Mutating an antibody against a DUF3055 protein

The target is a DUF3055 domain-containing protein from Alkalibacillus: MLNRTLSDETNEAQIRYVSFMGDARRYDIAIVKSDRDHDKSLIIDLQKSRYTEVCDSQIEDIDYFCHFLHLNNYEAEELHGYLSNVFNDGSTAVN

The starting antibody Fv, numbered sequentially along each chain, is: VH: QVQLVQSGGGLVQPGGSLRVSCAASGFTFSDYPMDWVRQAPGKGFEWVGRSRNKSRGYTTEYAASVRGRFTISRHTSEDLLYLELNTVKTEDTAVYFCARLLVFSPDDSHLYPYFDIWGQGTMVTVSS VL: DIQMTQSPSSVSASVGDRVIITCRASQGIYSDLAWYQQKPGRAPRLLIYDASRLHSGVPSRFSGRGSGTEFTLTINSLQPEDFATYYCQQNHGSPYTFGGGTKVEIK

Folding the sequences together gives this model.
């Protein structure tokens, strides 16, 4: 007996691949913005194969990153600092 | 060779002020976050605050119990860390330790922040 | 804040005994836990980081286990220099918080 399909959608998305160096580790991150939900980004930690969705209010919550990406507080602070610059800087508008 | 040597401390009345110093040697002081941790007599430890490393602009963070009353700063040319205790209360009575936060990532995919070097501790007694 | 609860608060033991100390977090912290040893009048010494990894220079009779909310420090074959107080500490959330300590005493 097969499970019934609840949803099946195809959407376009922009994927931004970034790598940056924190104090001692590198971060390899994919940031996915889709037409489906303009208020949210999917953040993927490519090294640990973990991900979470964030909106603007959640980007300010370091404990959220600790919980959903399995980061300790130091790592979450580094990632949060970088992502805050990405979302607040308008640098995405540069290219 | 790597060490933290503390000085200062002593007796202070409630509402008063006091400074505790921590001298670093044997390592590049500016590369490391530096924390203060206290231990009340016969009790466990309470994290007090952090001075971040130079790449983070030496910005500071404080525990809620001391925020607005304590100040962490560095004398960067002399490799000194300071904790200034202001408007002290009797519950601030403790041994104050400075500690280096070693930030280590052997596999580049996970980071291990832990206190690998501690100062010898400085007693601060707040009593009237 | 993440509360860390240690048990027992003290244990009386003899040289050669196996000692087990437990630490519980008020929420999941994965493996973001360290163990420290402190002798009276001294600064603490790091024993274990990331729940189970032995710090450099720490004897192999010390071991750590656990993840999530439950953690243990085990001392296999207690030595005279191991009579001390032991503390767990989480670095998952801010502020960093410590357990209340477990004093290991001579029986």
């Amino acid at each position: 007996m097969l499970n019934r399909t609840l949803s099946d959608e195809t959407n376009e998305a922009q994927i931004r691949y970034v790598s940056f160096m924190g104090d001692a580790r590198r971060y390899d991150i994919a940031i996915v913005k889709s037409d489906r939900d303009h208020d949210k980004s999917l953040i993927i930690d490519l090294q640990k194969s973990r991900y979470t969705e964030v909106c603007d209010s959640q980007i300010e919550d370091i404990d959220y990153f600790c919980h959903f990406l399995h980061l300790n507080n130091y790592e979450a602070e580094e990632l949060h600092g970088y992502l805050s610059n990405v979302f607040n800087d308008g640098s995405t508008a540069v290219n | 060779q790597v060490q933290l040597v503390q000085s200062g401390g002593g007796l202070v009345q409630p509402g008063g002020s006091l400074r505790v110093s921590c001298a670093a040697s044997g390592f590049t002081f500016s590369d490391y976050p530096m924390d203060w941790v206290r231990q009340a007599p016969g009790k466990g430890f309470e994290w007090v605050g952090r001075s971040r490393n130079k790449s983070r602009g030496y910005t500071t963070e404080y525990a809620a119990s001391v925020r607005g009353r304590f100040t962490i700063s560095r004398h960067t040319s002399e490799d000194l860390l300071y904790l200034e205790l202001n408007t002290v209360k009797t519950e601030d009575t403790a041994v104050y330790f400075c500690a280096r936060l070693l930030v280590f990532s052997p596999d580049d995919s996970h980071l291990y922040p832990y206190f690998d070097i501690w100062g010898q501790g400085t007693m601060v007694t707040v009593s009237s | 804040d993440i509360q860390m609860t240690q048990s027992p608060s003290s244990v009386s033991a003899s040289v050669g005994d196996r000692v087990i100390i437990t630490c519980r977090a008020s929420q999941g912290i994965y493996s973001d836990l360290a163990w420290y040893q402190q002798k009276p009048g001294r600064a603490p010494r790091l024993l274990i980081y990331d729940a189970s990894r032995l710090h450099s220079g720490v004897p192999s009779r010390f071991s750590g286990r656990g993840s999530g909310t439950e953690f243990t420090l085990t001392i296999n074959s207690l030595q005279p220099e191991d009579f001390a107080t032991y503390y767990c500490q989480q670095n998952h959330g801010s502020p960093y918080t410590f357990g209340g300590g477990t004093k290991v005493e001579i029986k």

All the structures here, and every gain, loss or tie in binding, are computational estimates rather than measurements.

The first design is heavy-chain S105Y + light-chain G93Y. S105, in CDR-H3, rests against the target's A24 and R25, while G93, in CDR-L3, only grazes its N73. When the pair is modeled, the complex is greatly destabilized. No reliable binding pose emerges, and the starting antibody remains the working design. Both small residues become bulky rings, so crowding is a plausible cause.

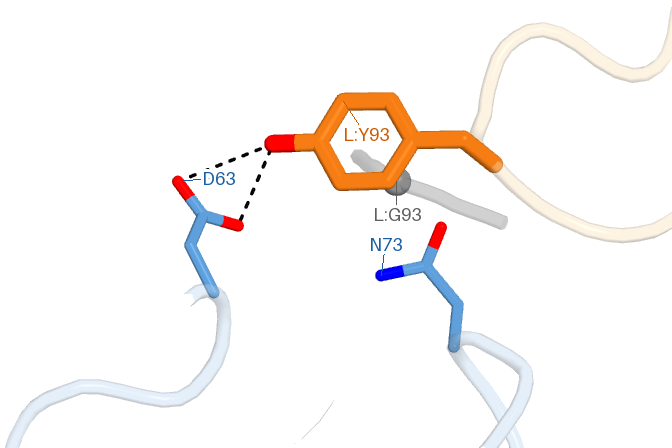
Light-chain G93Y near the target's D63 and N73, with the old side chain gray, the new one orange and target residues blue. Each close-up shows one of several predicted models, with close polar atoms joined by dashes; a bond that most other predictions lack is treated as absent in the text.

Next is heavy-chain R56K + light-chain D32E. R56, in CDR-H2, forms salt bridges with the target's D23, E77 and E78, and D32, in CDR-L1, lies against its N72. Per the model, these mutations probably lower affinity sharply, leaving no dependable pose. Both keep their charge, which suggests that shape or reach matters at one or both sites.

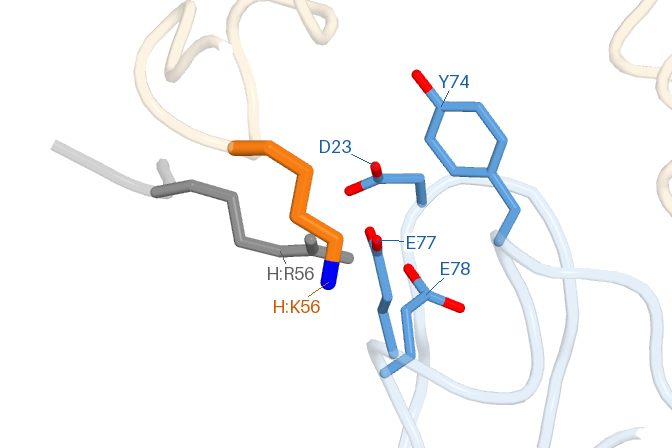
Heavy-chain R56K with the target's D23, Y74, E77 and E78.

Heavy-chain R52L + light-chain D32T changes the CDR-H2 arginine that pairs with the target's E77, along with the aspartate beside its N72. Taken together, the mutations appear to strongly disfavor binding in the prediction. The antibody is not placed with any certainty. Leucine cannot form a salt bridge, though the branched, uncharged threonine could also be responsible.

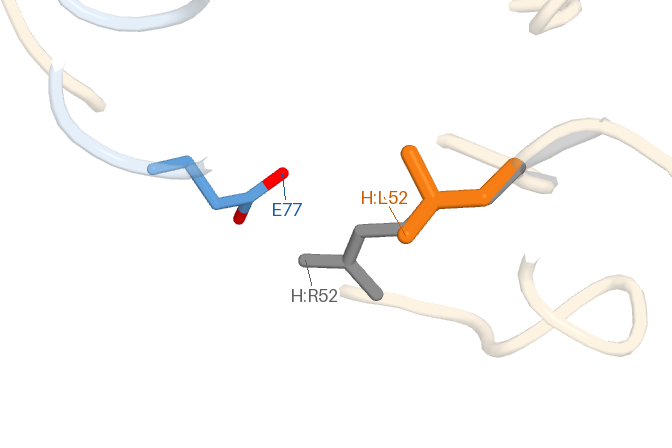
Heavy-chain R52L laid onto the earlier design's pose, with the target's E77.

Heavy-chain S105D + L111K alters two CDR-H3 residues. S105 meets the target's A24 and R25. L111 nestles among its R25, Y74 and E75, and hydrogen-bonds through the backbone to N72 and E75. The predicted verdict is a severely impaired binder, without a credible pose. Nearby opposite charges might seem inviting, but burying a charged group costs it its water, and that may outweigh any attraction.

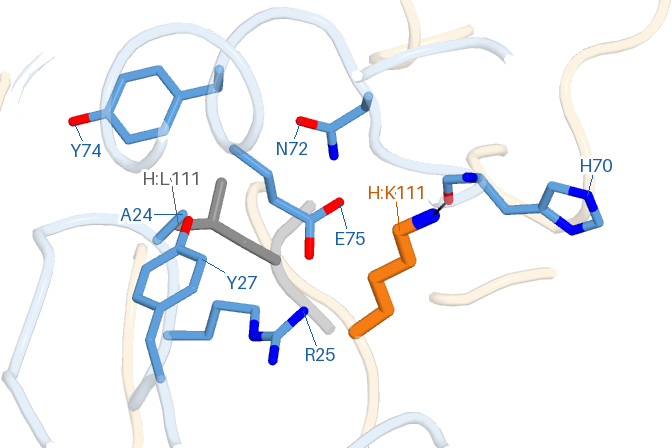
Heavy-chain L111K among target residues including A24, R25, N72, Y74 and E75.

Light-chain D32S + S94A trims the aspartate on the target's N72 and a CDR-L3 serine that brushes its N73. Under this variant, the interaction is expected to be heavily disfavored, and no clear pose forms. Since S94 has so little contact, D32 is the likelier source, although either residue could be supporting its loop.

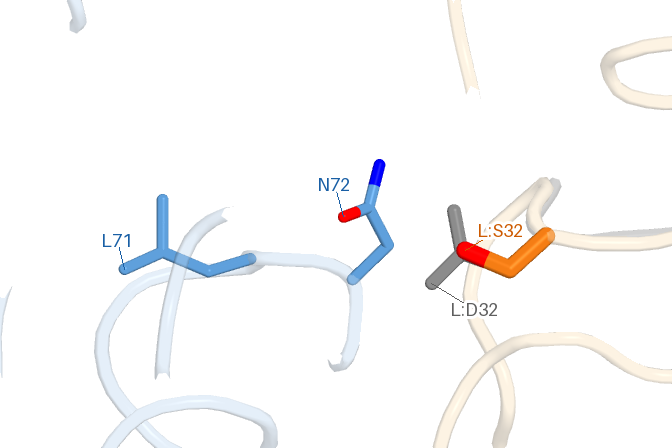
Light-chain D32S laid onto the earlier design's pose, with the target's L71 and N72.

Consider heavy-chain L101D + V103I, at two CDR-H3 residues that press on the target's helical Y74. Relative to the working design, predicted affinity falls steeply. There is no trustworthy pose to inspect. Isoleucine keeps valine's greasy character, whereas aspartate brings a charge to an aromatic contact, making L101D the more natural suspect.

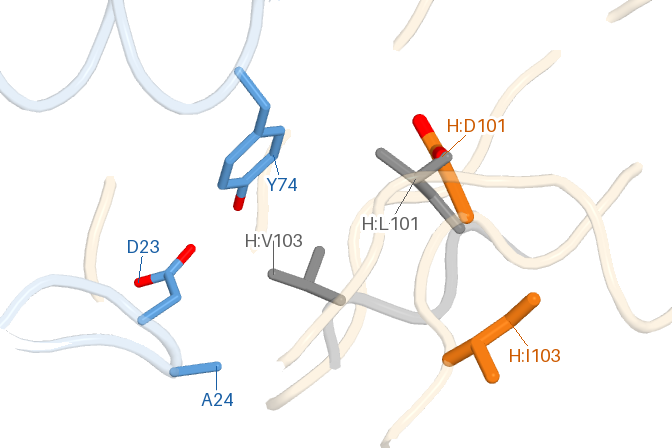
Heavy-chain V103I and L101D laid onto the earlier design's pose, with the target's D23, A24 and Y74.

In heavy-chain D108T + light-chain Y30H, the original CDR-H3 aspartate leans on the target's R26 and makes a backbone hydrogen bond to its Q47. The CDR-L1 tyrosine packs against the target's H70 and hydrogen-bonds to both H70 and the H67 backbone. When these mutations are modeled, the complex is about as stable as before.

T108 makes a backbone-to-backbone bond with the target's R26, while H30 keeps only the packing on H70. Heavy-chain S109 and H110 lose contacts with the target's Q47 and K48, respectively. The new bond may offset the losses, or those contacts may be worth little. The working design is unchanged.

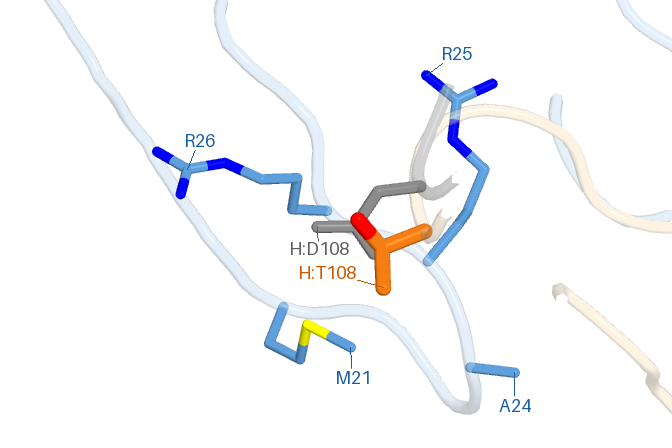
Heavy-chain D108T with the target's M21, A24, R25 and R26.

Heavy-chain R52K + S105V revisits the salt bridge to the target's E77 and the serine against its A24 and R25. The model says the pair probably weakens binding drastically, and it offers no convincing pose. Lysine may not reproduce arginine's broad hydrogen-bonding tip, or branched valine may fit poorly where serine sat.

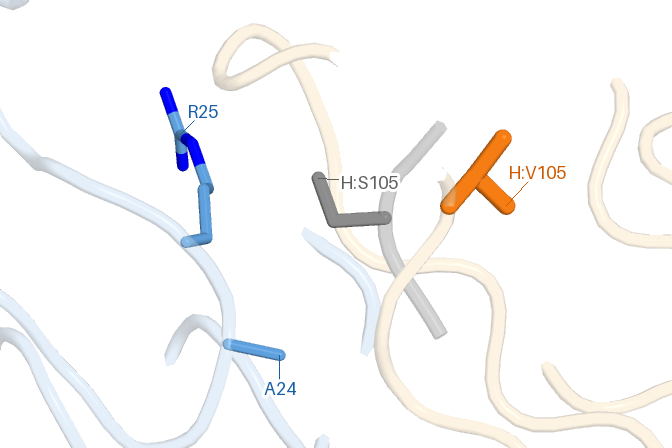
Heavy-chain S105V with the target's A24 and R25.

Heavy-chain R56Y + light-chain G93Y puts tyrosines in place of the arginine bridging the target's D23, E77 and E78 and the glycine skimming its N73. In the prediction, the combination appears roughly binding-neutral, and it is not carried forward.

Y56 lies against the target's D23 and E78 and hydrogen-bonds to E78. Y93 reaches the target's D63 and C66 and bonds to H67. Light-chain H92 gains contacts with the target's C66, H70 and L71, while heavy-chain S109 slips off Q47. These gains may compensate for the missing salt bridges. Since Y93 can be accommodated, S105Y now looks the likelier problem in the first design.

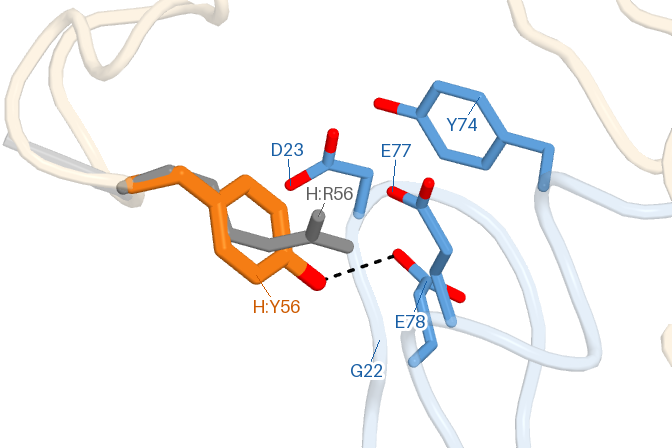
Heavy-chain R56Y with the target's G22, D23, Y74, E77 and E78.

Next comes heavy-chain S109G + light-chain G93L. S109, in CDR-H3, makes a backbone hydrogen bond to the target's R25 and touches its Q47, while G93 has just its faint contact with N73. The computed verdict is a plainly poorer binder.

L93 packs against the target's D63 and C66, and G109 keeps the R25 bond but loses Q47. Heavy-chain S105 also loses the target's R25, and D108 its bond to Q47. Glycine may loosen this stretch of CDR-H3, though leucine's share is unknown.

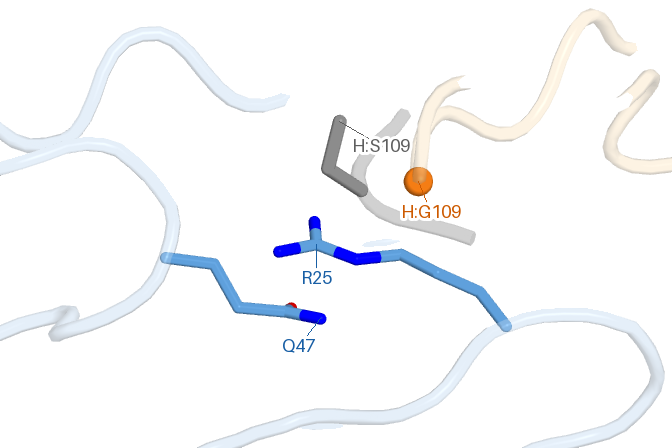
Heavy-chain S109G with the target's R25 and Q47.

Heavy-chain S55A + V103I changes a CDR-H2 serine that hydrogen-bonds to the target's D23 and the valine on its Y74. With this variant, the interaction is predicted to be essentially unaffected, so the working design stays.

A55 scarcely reaches D23, I103 still covers Y74, and heavy-chain H110 gains packing on the target's K48. The serine's bond seems dispensable, and the tolerance of isoleucine strengthens the earlier case against L101D.

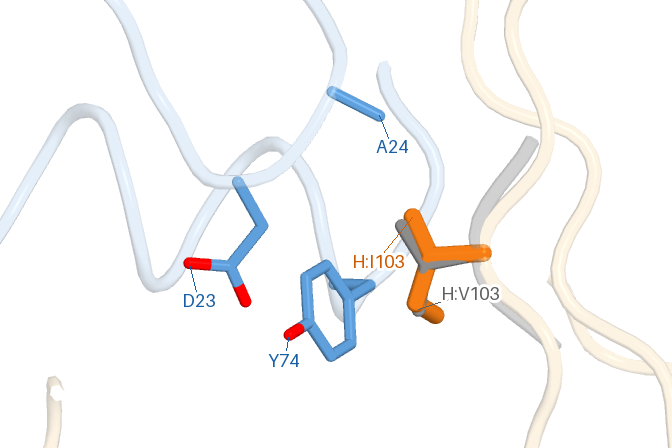
Heavy-chain V103I with the target's D23, A24 and Y74.

Now take heavy-chain D108N + S109T, neighbors that between them contact the target's R25, R26 and Q47. Compared with the working design, predicted affinity is clearly raised, and this becomes the new working design.

N108 hydrogen-bonds to the backbone of R26, in a target strand, replacing the aspartate's contacts. T109 retains the R25 bond and Q47 packing. Asparagine can donate a hydrogen bond where charged aspartate cannot, and threonine's branch may steady the loop. Neither is tested alone, so the credit belongs to the pair.

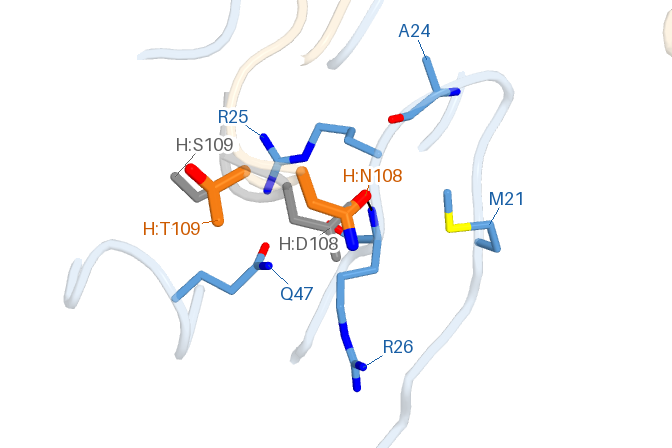
Heavy-chain D108N and S109T with the target's M21, A24, R25, R26 and Q47.

Heavy-chain S55D + light-chain H92R replaces the serine bonded to the target's D23 and a CDR-L3 histidine that touches its C66 and shares a backbone bond with N73. Once modeled, the complex is badly destabilized. No pose is well supported, and both mutations are dropped. An aspartate facing D23 would invite repulsion, and the long arginine may also fit poorly.

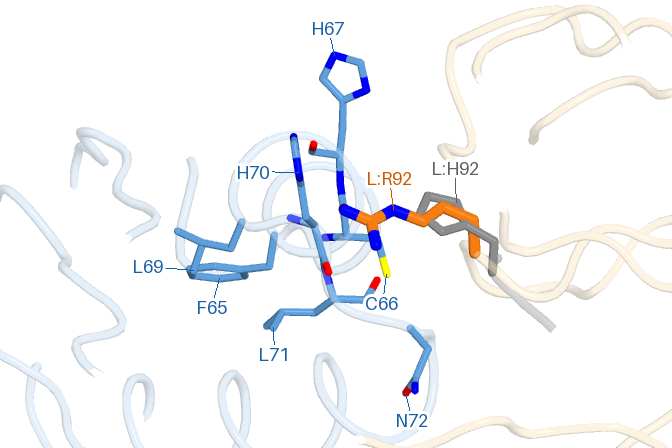
Light-chain H92R among target residues including C66, H67, H70, L71 and N72.

Heavy-chain P113L + light-chain Y96W mutates a CDR-H3 proline lying on the target's N72 and Y74 and a CDR-L3 tyrosine at the fringe of its N73. By the model's estimate, affinity probably changes little, and the pair is not kept.

L113 holds only Y74, while W96 hydrogen-bonds to N73. Heavy-chain N108 gains packing on the target's R26, but heavy-chain S105 loses A24, and light-chain Y30 and H92 lose H67 and C66, respectively. It looks like an even trade.

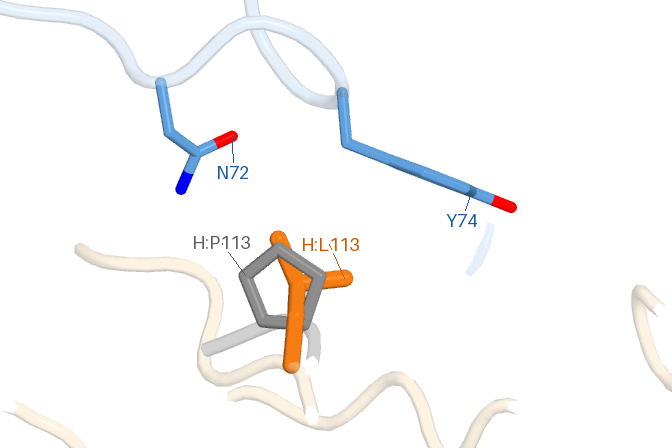
Heavy-chain P113L with the target's N72 and Y74.

Light-chain D32K + S94Y returns to the aspartate against the target's N72 and the serine just reaching its N73. Together they appear to disfavor predicted binding severely, with no settled pose. Longer, smaller and now oppositely charged replacements for D32 have all accompanied steep losses. That suggests a specific need for aspartate, though a second mutation is present every time.

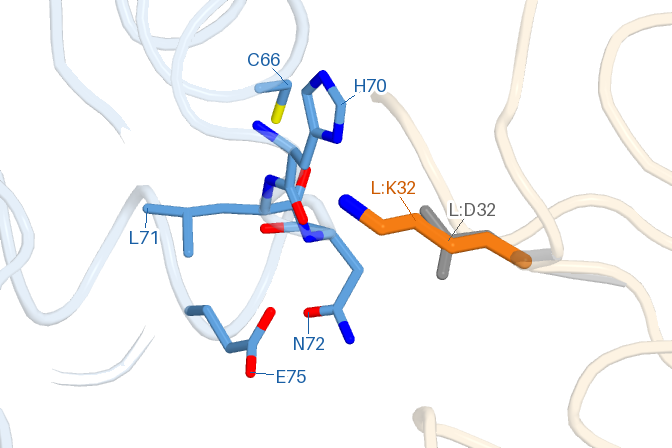
Light-chain D32K laid onto the earlier design's pose, with the target's C66, H70, L71, N72 and E75.

In heavy-chain Y112I + light-chain N91L, the original CDR-H3 tyrosine has no lasting target contact, and the CDR-L3 asparagine shares a backbone hydrogen bond with the target's N73. The prediction's verdict is a clearly improved binder, which takes over as the working design.

I112 also makes no consistent contact, and L91 gives up the N73 bond and only brushes N72. Elsewhere, heavy-chain V103 and N108 gain packing on the target's A24 and R26, respectively, and light-chain H92 on its N72. Heavy-chain S55 and P113 lose their contacts. The mutated residues' own contacts do not explain the gain, which may come from the loops settling differently.

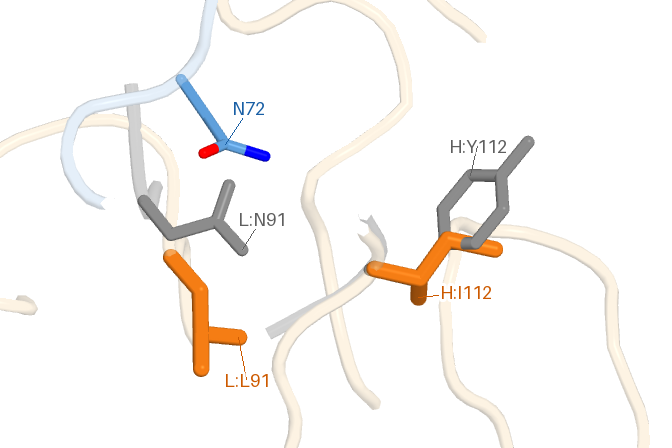
Light-chain N91L and heavy-chain Y112I with the target's N72.

Heavy-chain S105D + N108K changes the serine against the target's A24 and R25 and the asparagine that now packs on R26 and makes backbone bonds to R26 and Q47. Under this variant, the modeled interaction is strongly disfavored, so the working design stands.

D105 keeps the serine's contacts, but K108 retains only the Q47 bond, and heavy-chain T109 loses a backbone bond to the target's K48. Lysine may be repelled by R26. However, every design that changes S105 fares badly, so D105 may contribute too.

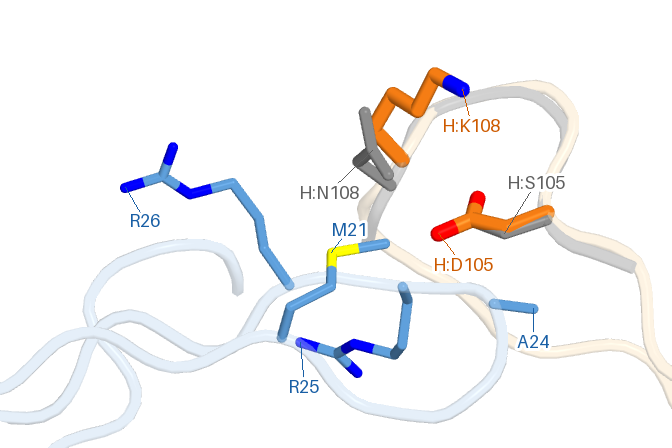
Heavy-chain N108K and S105D with the target's M21, A24, R25 and R26.

The best design overall carries heavy-chain D108N + S109T + Y112I and light-chain N91L. It is predicted to bind far better than the start, with moderate confidence in the modeled interface.

Its sequence is: VH: QVQLVQSGGGLVQPGGSLRVSCAASGFTFSDYPMDWVRQAPGKGFEWVGRSRNKSRGYTTEYAASVRGRFTISRHTSEDLLYLELNTVKTEDTAVYFCARLLVFSPDNTHLIPYFDIWGQGTMVTVSS VL: DIQMTQSPSSVSASVGDRVIITCRASQGIYSDLAWYQQKPGRAPRLLIYDASRLHSGVPSRFSGRGSGTEFTLTINSLQPEDFATYYCQQLHGSPYTFGGGTKVEIK

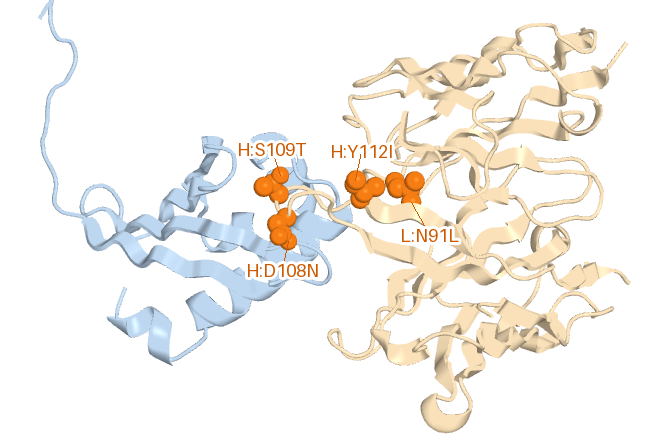
The whole final complex, with the target pale blue, the binder pale orange and the side chains that differ from the start as orange spheres.

The predictions favor a binder that covers the target's Y74 with hydrophobic side chains: heavy-chain P33, L101, L111 and valine or isoleucine at 103. The target's acidic D23, E77 and E78 suit heavy-chain R52 and R56, with N53 adding a hydrogen bond, although tyrosine at 56 is tolerated alongside light-chain G93Y. Along the target's A24 to R26 and Q47, the preference is for compact, neutral, polar residues: heavy-chain S105, N108 and T109. The target's H70, N72 and N73 are met by light-chain Y30, D32, H92 and Y96, and the nearby pairing of heavy-chain I112 with light-chain L91 is favored despite little direct contact.

Because mutations always come in pairs, the cautions are inferences. The predictions argue against replacing heavy-chain R52 or S105 or light-chain D32, adding charge at heavy-chain 101 or 111, and putting glycine at heavy-chain 109. They also discourage placing an acid opposite the target's D23 or a lysine beside its R26.